Scientist: The target is an AraC family transcriptional regulator from Paenibacillaceae.

Target sequence: MSVEIVERPTLLAAVIQVPRDGAKVREAWKQVEVLLADHPAVADRENGLVFIPEWQWKTGVETLWVGVEIRDAEGLPQGLQTVSLPARTYARIRVRGDKQRMWETYEELSAWFRSGPYERDTEEGSLGFESNPLHPVNPFDIPADEINDFHFDIYAPIKQP

Starting minibinder: QSESESEKKKKKMNFRAKIFEKMEEFVEEHKKRRKSSKKRRRRHREDVEEEFMEFLKEFADDDDVYYYYFIFWLYLVRFYDFDDVQ

Co-folded model of the target and the binder:
């Protein structure tokens, strides 16, 4: 089980910005779901995305963006912003397990960057993201005190040469 | 003389377990105080941030402190609601 280096194409997403608060994240997902229920712009209905402000690593995460991948921004309902990430290389690791396994997986990703030749891109404006399968169980529907089985991918941006 | 691979692995696991346990302690303490006013819960969150950072400085070198602080907040966003959500 290990970090995988992956190249991804340009990612365009429709999102709601929230403070660092689990309830706000879950509320934002519900709003995204309502606003885009049958919307033709949605490119991926199997995964919910949470964008991570990598530049806030020293000061603490203050803001997150919750949303879904779209193919273009035409005709988006009011209340949604867009996030556009260029094609680039990520370090990807999968979380699968309980709370402790999730914590350990974050630590393993951090240790991988510290010990290897790649640098995590924490420059101003750099975004990573977490991709959450919505099926068979949507994690955004589970209250914080009830969730104990995690399955999601972490994409951490690798600094360009 | 270098450390064996087994000894390095044990040190890593021990350190990770200590931080995880400390994090859970902070969360459980703040859950017990959850019935406070909204203003007091906000102050608690700010105090948790400061207390956790001080704990990390005792146990990690400078670079590791910031990565564990980053992970701490990503973890808490998924599990624990520090503000009134109802």
């Amino acid at each position: 089980m290990s970090v995988e280096i992956v190249e991804r194409p340009t990612l365009l997403a429709a999102v709601i910005q929230v403070p660092r608060d689990g309830a706000k994240v879950r509320e934002a997902w519900k709003q995204v779901e309502v606003l885009l229920a049958d919307h033709p712009a949605v490119a991926d209905r199997e995964n919910g995305l949470v964008f991570i402000p990598e530049w806030q690593w020293k000061t603490g995460v203050e803001t997150l963006w919750v949303g879904v991948e779209i193919r273009d921004a035409e005709g988006l309902p009011q209340g949604l912003q867009t996030v556009s990430l260029p094609a680039r290389t990520y370090a990807r690791i999968r979380v699968r397990g309980d709370k402790q396994r999730m914590w350990e997986t974050y630590e393993e990703l951090s240790a991988w960057f510290r010990s290897g030749p790649y640098e995590r891109d924490t420059e101003e404006g750099s975004l990573g993201f977490e991709s959450n399968p919505l099926h068979p169980v949507n994690p955004f529907d589970i209250p914080a005190d009830e969730i104990n089985d995690f399955h999601f991918d972490i994409y951490a941006p690798i600094k360009q040469p | 003389q270098s450390e064996s691979e087994s000894e390095k692995k044990k040190k890593k696991m021990n350190f990770r377990a200590k931080i995880f346990e400390k994090m859970e302690e902070f969360v459980e303490e703040h859950k017990k105080r959850r019935k406070s006013s909204k203003k007091r819960r906000r102050r608690h969150r700010e105090d948790v941030e400061e207390e956790f950072m001080e704990f990390l400085k005792e146990f990690a070198d400078d670079d590791d402190v910031y990565y564990y602080y980053f992970i701490f907040w990503l973890y808490l966003v998924r599990f624990y609601d520090f503000d009134d959500v109802q």

All structures here are models, and every effect on binding is a prediction drawn from them, not a measurement.

What happens if the binder takes Arg16 to His, Arg45 to Lys and Phe70 to Tyr?

Colleague: Predicted binding is about unchanged, so the starting design remains the incumbent. Tyr70 keeps the ring's contacts and adds a hydrogen bond to target Glu54. His16 trades a salt bridge with target Glu107 for a hydrogen bond, and Lys45 leaves the like-charged target Arg20. Gains and losses may cancel.

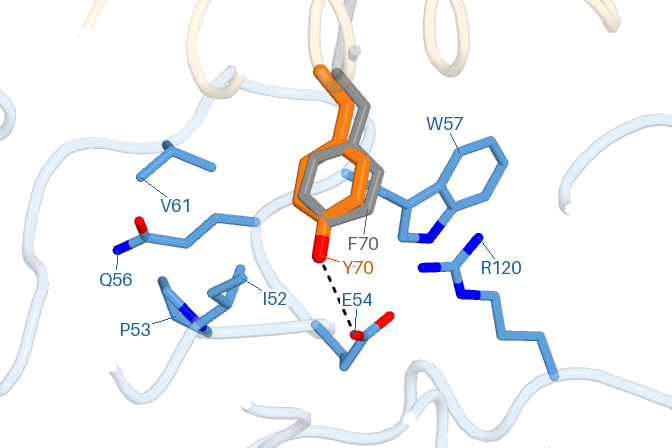
Phe70 to Tyr near target Ile52, Glu54, Trp57 and Val61, with the old side chain gray, the new one orange and target residues blue. Here and below, any dashes link polar atoms that lie close in one sampled model; the discussion ignores those that don't recur across predictions.

Scientist: And Val85 to Ser, in the binder's tail?

Colleague: The predicted effect is neutral, and valine stays. Serine gives up the contact with target Ala23, which apparently matters little.

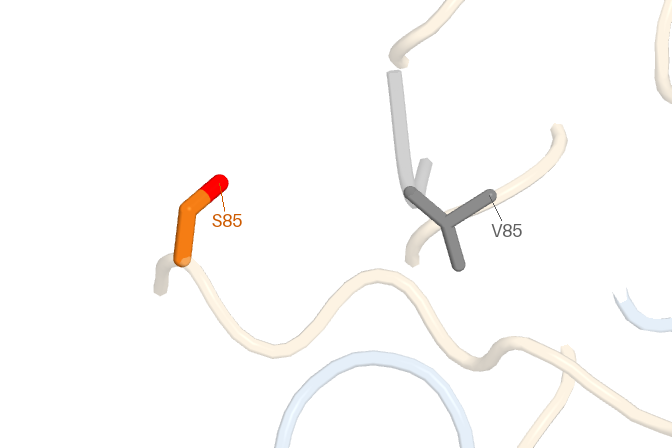
Val85 to Ser, with the old binder laid onto the new pose and no target residue close enough to draw.

Scientist: What about Tyr66 to Phe, Tyr67 to Ile and Arg78 to Tyr?

Colleague: That variant underperforms in silico and has no reliable placement on the target. In the incumbent, both tyrosines lean against target Trp57, while Arg78 pairs with target Glu130. Disturbing either region could be responsible.

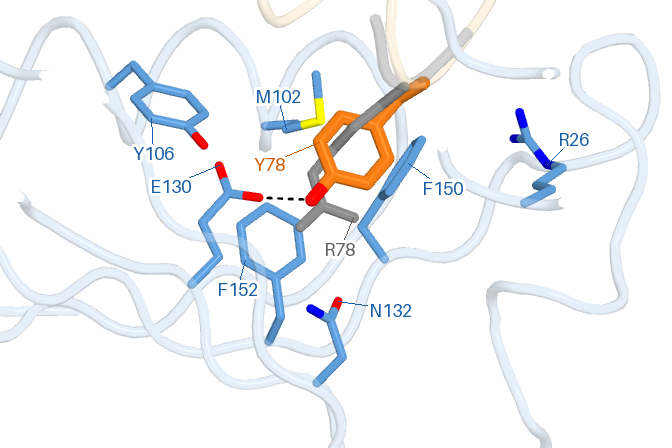
Arg78 to Tyr near target Met102, Glu130, Asn132 and Phe152.

Scientist: Suppose we take Lys12 to Glu, Leu74 to Phe and Asp81 to Ala.

Colleague: It is predicted to bind more weakly, with an uncertain pose. Leu74 fits against target Ile52, Val61 and Tyr106, where a ring might be crowded. Alanine cannot keep Asp81's salt bridge to target Arg26, and Lys12 has no steady partner to lose. No single swap is isolated.

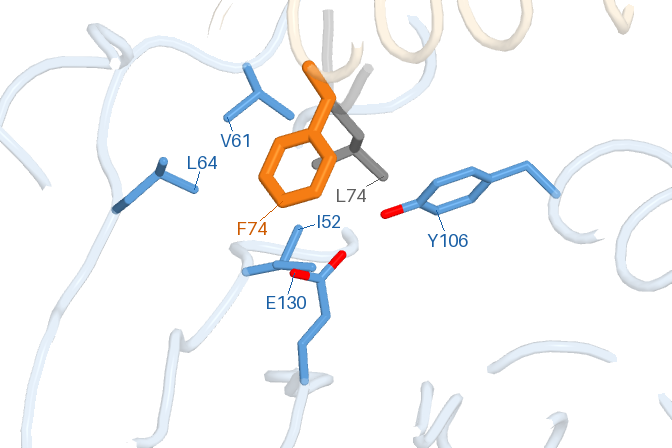
Leu74 to Phe near target Ile52, Val61 and Tyr106.

Scientist: How do Arg16 to Tyr and Ile71 to Met fare?

Colleague: The predicted effect is negative, and the docking is again doubtful. Tyrosine lacks the charge to pair with target Glu107, though His16 was tolerated in another combination. Flexible methionine may also fit less neatly than Ile71 against target Trp103 and Tyr106.

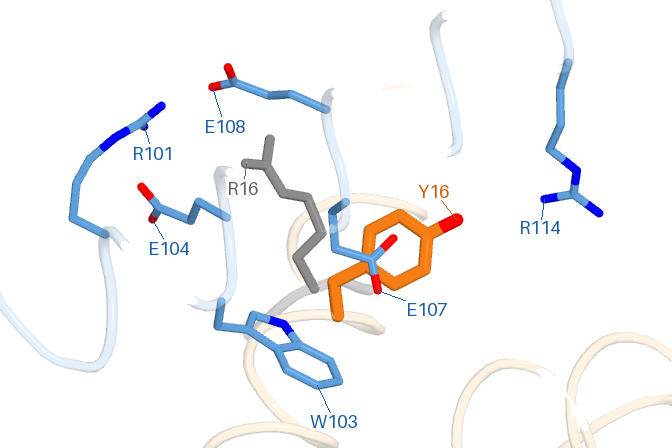
Arg16 to Tyr near target Trp103, Glu104 and Glu107.

Scientist: Next come Arg34 to Lys, Asp63 to Phe and Phe79 to Leu.

Colleague: This variant outperforms in silico and becomes the incumbent. Lys34 forms a salt bridge with target Asp145, where arginine had no lasting contact. Leu79 loses target Ile147 but still nestles against Lys99, Met102 and Phe150. Phe63 finds no regular partner, where aspartate only grazed target Trp57. The credit belongs to the set.

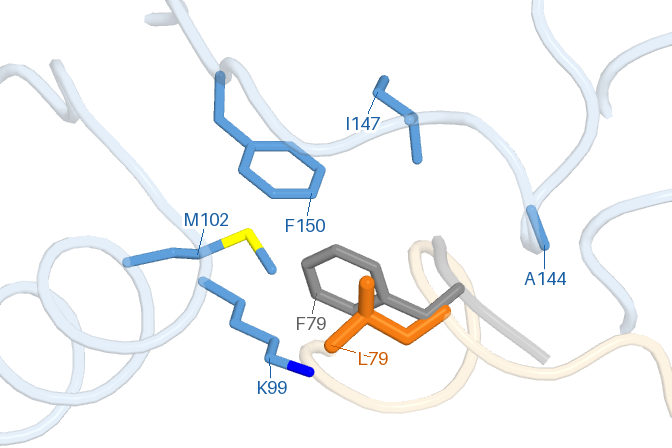
Phe79 to Leu near target Lys99, Met102, Ile147 and Phe150.

Scientist: From there, what about Phe20 to Ile, Phe70 to Trp and Asp81 to His?

Colleague: It is predicted to bind much more weakly, and its position is unresolved. The swaps remove a ring lying against target Trp103, enlarge the one beside target Ile52 and Trp57, and take away the acid facing target Arg26. Any of these could contribute.

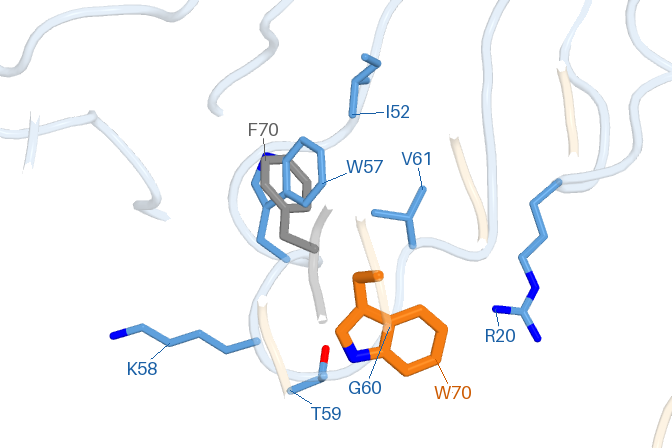
Phe70 to Trp near target Ile52, Trp57 and Val61.

Scientist: And Glu24 to Phe, Tyr69 to Trp and Leu79 to Met?

Colleague: It ties with the incumbent in silico and is not kept. Met79 reaches the same target residues as leucine. Phe24 still touches target Lys99 without the salt bridge, and Trp69 retains only target Gly60, letting go of Lys58 and Thr59. Together, these losses seem affordable.

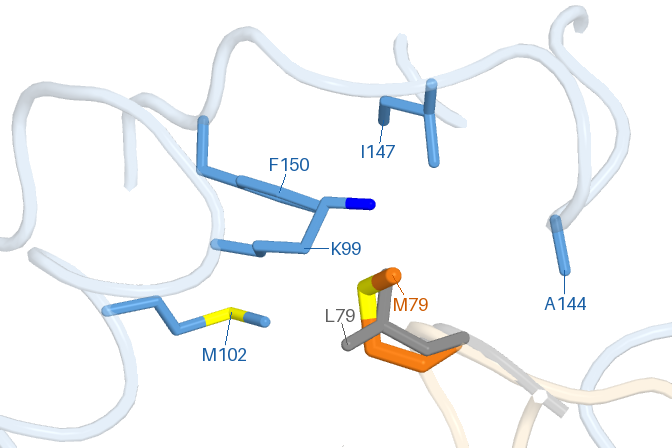
Leu79 to Met near target Lys99, Met102 and Phe150.

Scientist: What does Glu49 to Asp do alone?

Colleague: The predicted effect is strongly positive, making this the new incumbent. Both acids form a salt bridge with target Arg20, but aspartate also sits snugly against it. Binder Arg45 no longer crowds that like charge, and Lys34 settles against target Asp145. The shorter acid may allow a closer fit, though such modest shifts hardly explain so large a gain.

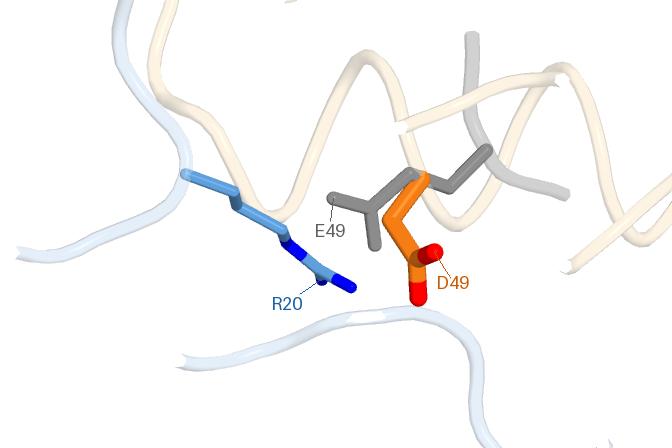
Glu49 to Asp beside target Arg20.

Scientist: What about Leu79 to Val?

Colleague: Valine underperforms in silico, so leucine stays. It still touches target Lys99 but loses Met102 and Phe150, probably because it is too short to reach that hydrophobic patch. Binder Glu24 also loses its salt bridge to target Lys99.

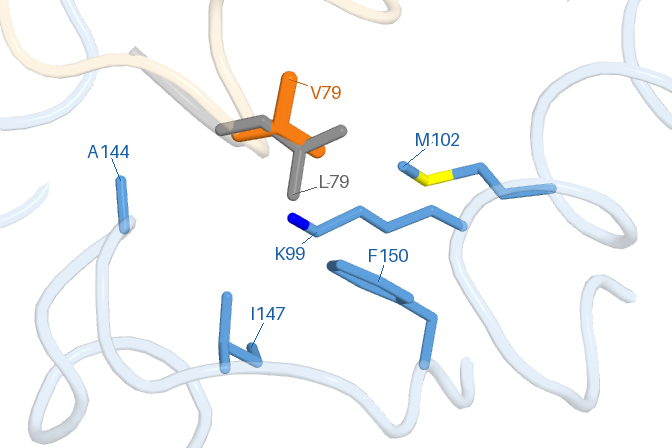
Leu79 to Val near target Lys99, Met102 and Phe150.

Scientist: How about Phe70 to Tyr with Trp73 to Gln?

Colleague: The pair is predicted to bind more tightly and takes over as incumbent. Tyr70 hydrogen-bonds to target Glu54 while its ring stays against Ile52, Trp57 and Val61. Gln73 keeps tryptophan's contacts with target Arg20 and Gly60 and adds a hydrogen bond to the backbone of Val61. Polar groups seem to suit this edge, but Tyr70 also appeared in a neutral variant, and neither swap is tested alone.

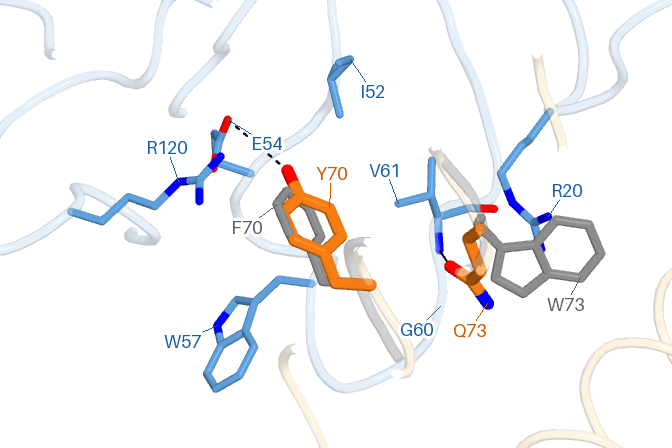
Phe70 to Tyr and Trp73 to Gln near target Arg20, Glu54, Trp57 and Val61.

Scientist: And Asp81 to Glu?

Colleague: Modelled binding hardly moves, and aspartate is retained. The longer acid touches target Ala23 and Ala144 but loses the salt bridge to Arg26 and the hydrogen bond to Ala23's backbone. It also escapes the like-charged target Asp21, which may compensate.

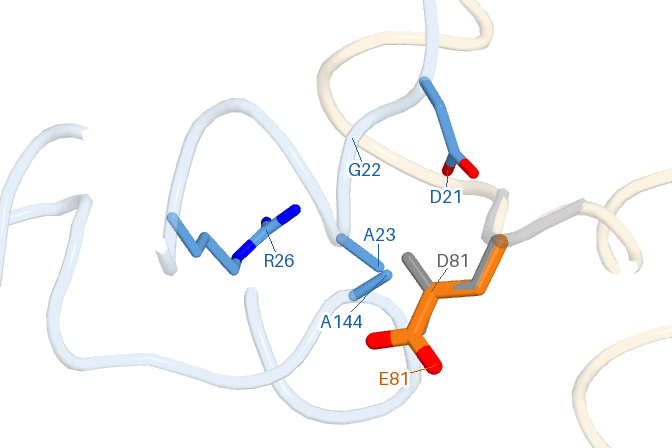
Asp81 to Glu near target Asp21, Ala23, Arg26 and Ala144.

Scientist: What comes of Lys12 to Arg with Arg78 to Tyr?

Colleague: The predicted effect is neutral, so the incumbent stands. Arg12, like lysine, lies near the positive target Arg114. Tyr78 preserves contact with target Met102, Phe150 and Phe152 and hydrogen-bonds to Glu130 and Asn132. A long side chain with a polar tip seems sufficient here, which suggests the earlier loss with Tyr78 involved the swaps at 66 and 67.

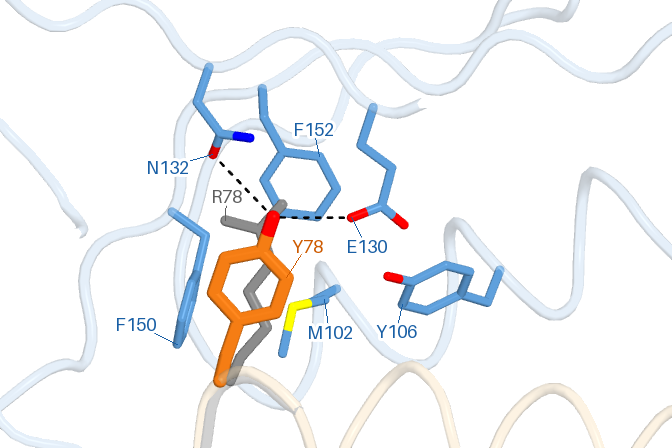
Arg78 to Tyr near target Glu130, Asn132, Phe150 and Phe152.

Scientist: And Leu79 to Ile?

Colleague: It is predicted to bind more weakly. Isoleucine keeps target Lys99 and Phe150 but, like valine, misses Met102, and binder Arg16 loses its salt bridge to target Glu107. Since isoleucine and leucine are the same size, branching next to the backbone is the likely problem.

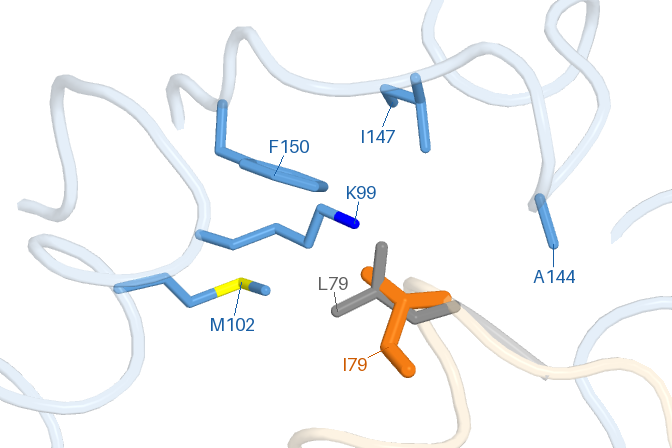
Leu79 to Ile near target Lys99, Met102 and Phe150.

Scientist: What about Lys34 to Pro?

Colleague: It performs about equally in silico, and lysine is kept. Proline loses the salt bridge to target Asp145 and tends to disrupt helices, yet no net cost appears. That bridge looks dispensable in this design.

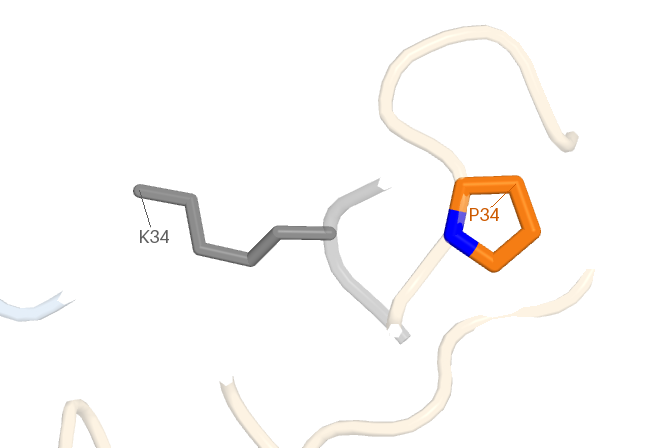
Lys34 to Pro, with the old binder laid onto the new pose and no target residue close enough to draw.

Scientist: Take Arg45 to Glu, Gln73 to Glu and Tyr75 to Met.

Colleague: The variant underperforms by a wide margin in silico. Glu73 gains a salt bridge to target Arg20, but Glu45 loses arginine's bridge to target Glu62 and its hydrogen bonds to the target backbone. Met75 stays against target Met102 and Trp103, exchanging Lys99 for Tyr106. The lost network, the lost ring or both may outweigh the new charge pair.

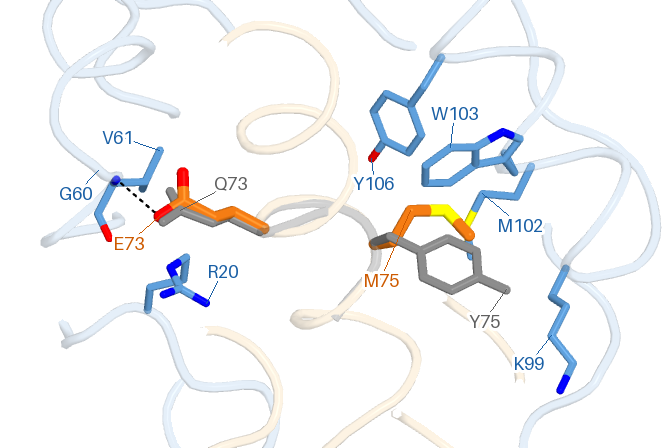
Tyr75 to Met and Gln73 to Glu near target Arg20, Val61, Met102 and Trp103.

Scientist: What about Arg16 to His, Tyr75 to Asp and Asp81 to Asn?

Colleague: The predicted effect is strongly negative, with no trustworthy pose. Asp75 would put a charge where a ring covered target Met102 and Trp103, a plausible cause. The other swaps remove salt bridges to target Glu107 and Arg26, although each bridge has been lost before in a neutral variant.

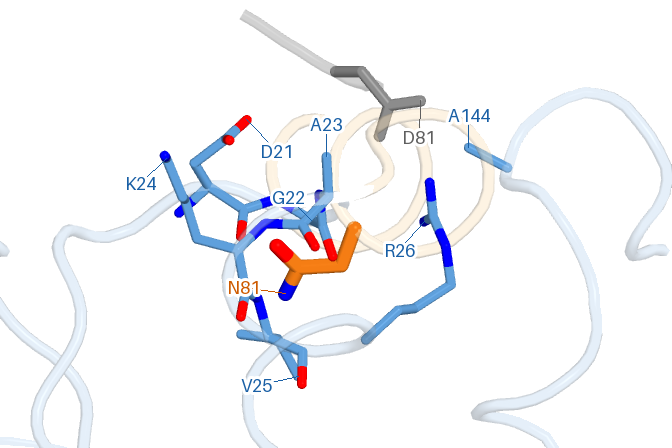
Asp81 to Asn near target Asp21, Ala23 and Arg26, with the variant laid onto the earlier design's pose.

Scientist: And Tyr66 to Gln, Tyr75 to Trp and Arg78 to Ala?

Colleague: That is predicted to bind far more weakly, and no convincing complex emerges. Gln66 removes a ring from target Trp57, Trp75 may be too bulky beside target Trp103, and Ala78 cannot reach target Glu130 or Asn132. Their effects cannot be separated.

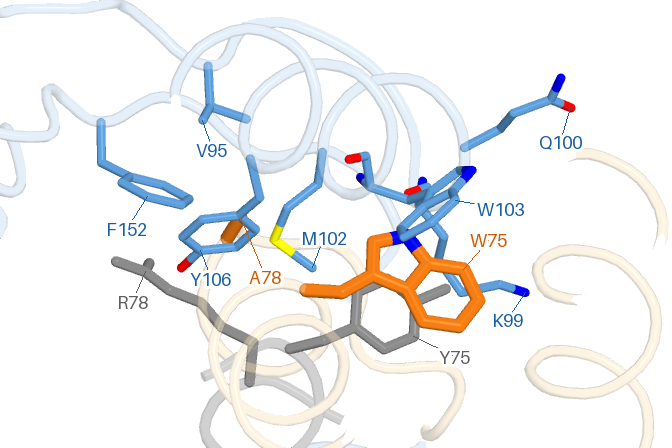
Arg78 to Ala and Tyr75 to Trp near target Met102, Trp103 and Phe152, with the variant laid onto the earlier design's pose.

Scientist: Which design comes out best?

Colleague: The one carrying Arg34 to Lys, Glu49 to Asp, Asp63 to Phe, Phe70 to Tyr, Trp73 to Gln and Phe79 to Leu. It is predicted to bind far more tightly than the start, with a confidently modelled interface.

Final sequence: QSESESEKKKKKMNFRAKIFEKMEEFVEEHKKRKKSSKKRRRRHREDVDEEFMEFLKEFADDFDVYYYYYIFQLYLVRLYDFDDVQ

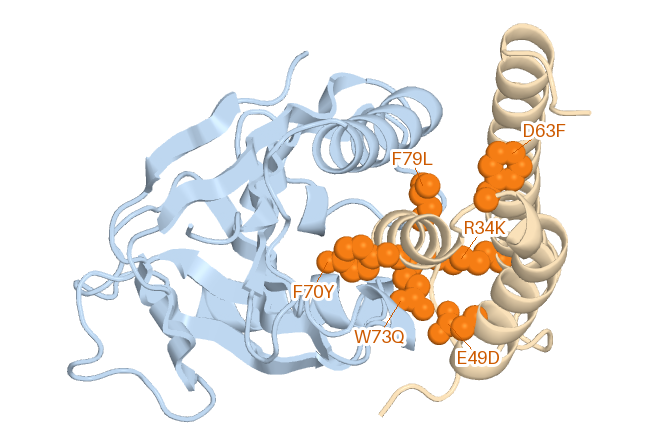
The final complex, with the target pale blue, the binder pale orange and side chains that differ from the start as orange spheres.

Scientist: So what does this target want from a binder?

Colleague: The predictions favor a largely hydrophobic face on the binder's third helix, bordered by polar partners. Tyr66, Tyr67 and Tyr70 meet target Trp57. Tyr68, Ile71 and Tyr75 gather around target Trp103, joined by Ile19, Phe20 and Met23 from the first helix, while Leu74 contacts target Ile52 and Tyr106.

Binder position 79 favors leucine, or possibly methionine, reaching target Met102. Position 78 suits arginine or tyrosine, with a polar tip for target Glu130 and Asn132. Around target Arg20, the clearest gain comes from the short acid Asp49, and Gln73 is favored together with Tyr70. Binder positions 34 and 85 look forgiving, and 81 accepts either acid.

The predictions argue against valine or isoleucine at 79. They also discourage replacing Tyr75, enlarging the residues at 70 or 74, reversing the charge at 45 and truncating 78, though those warnings come only from variants with several swaps at once.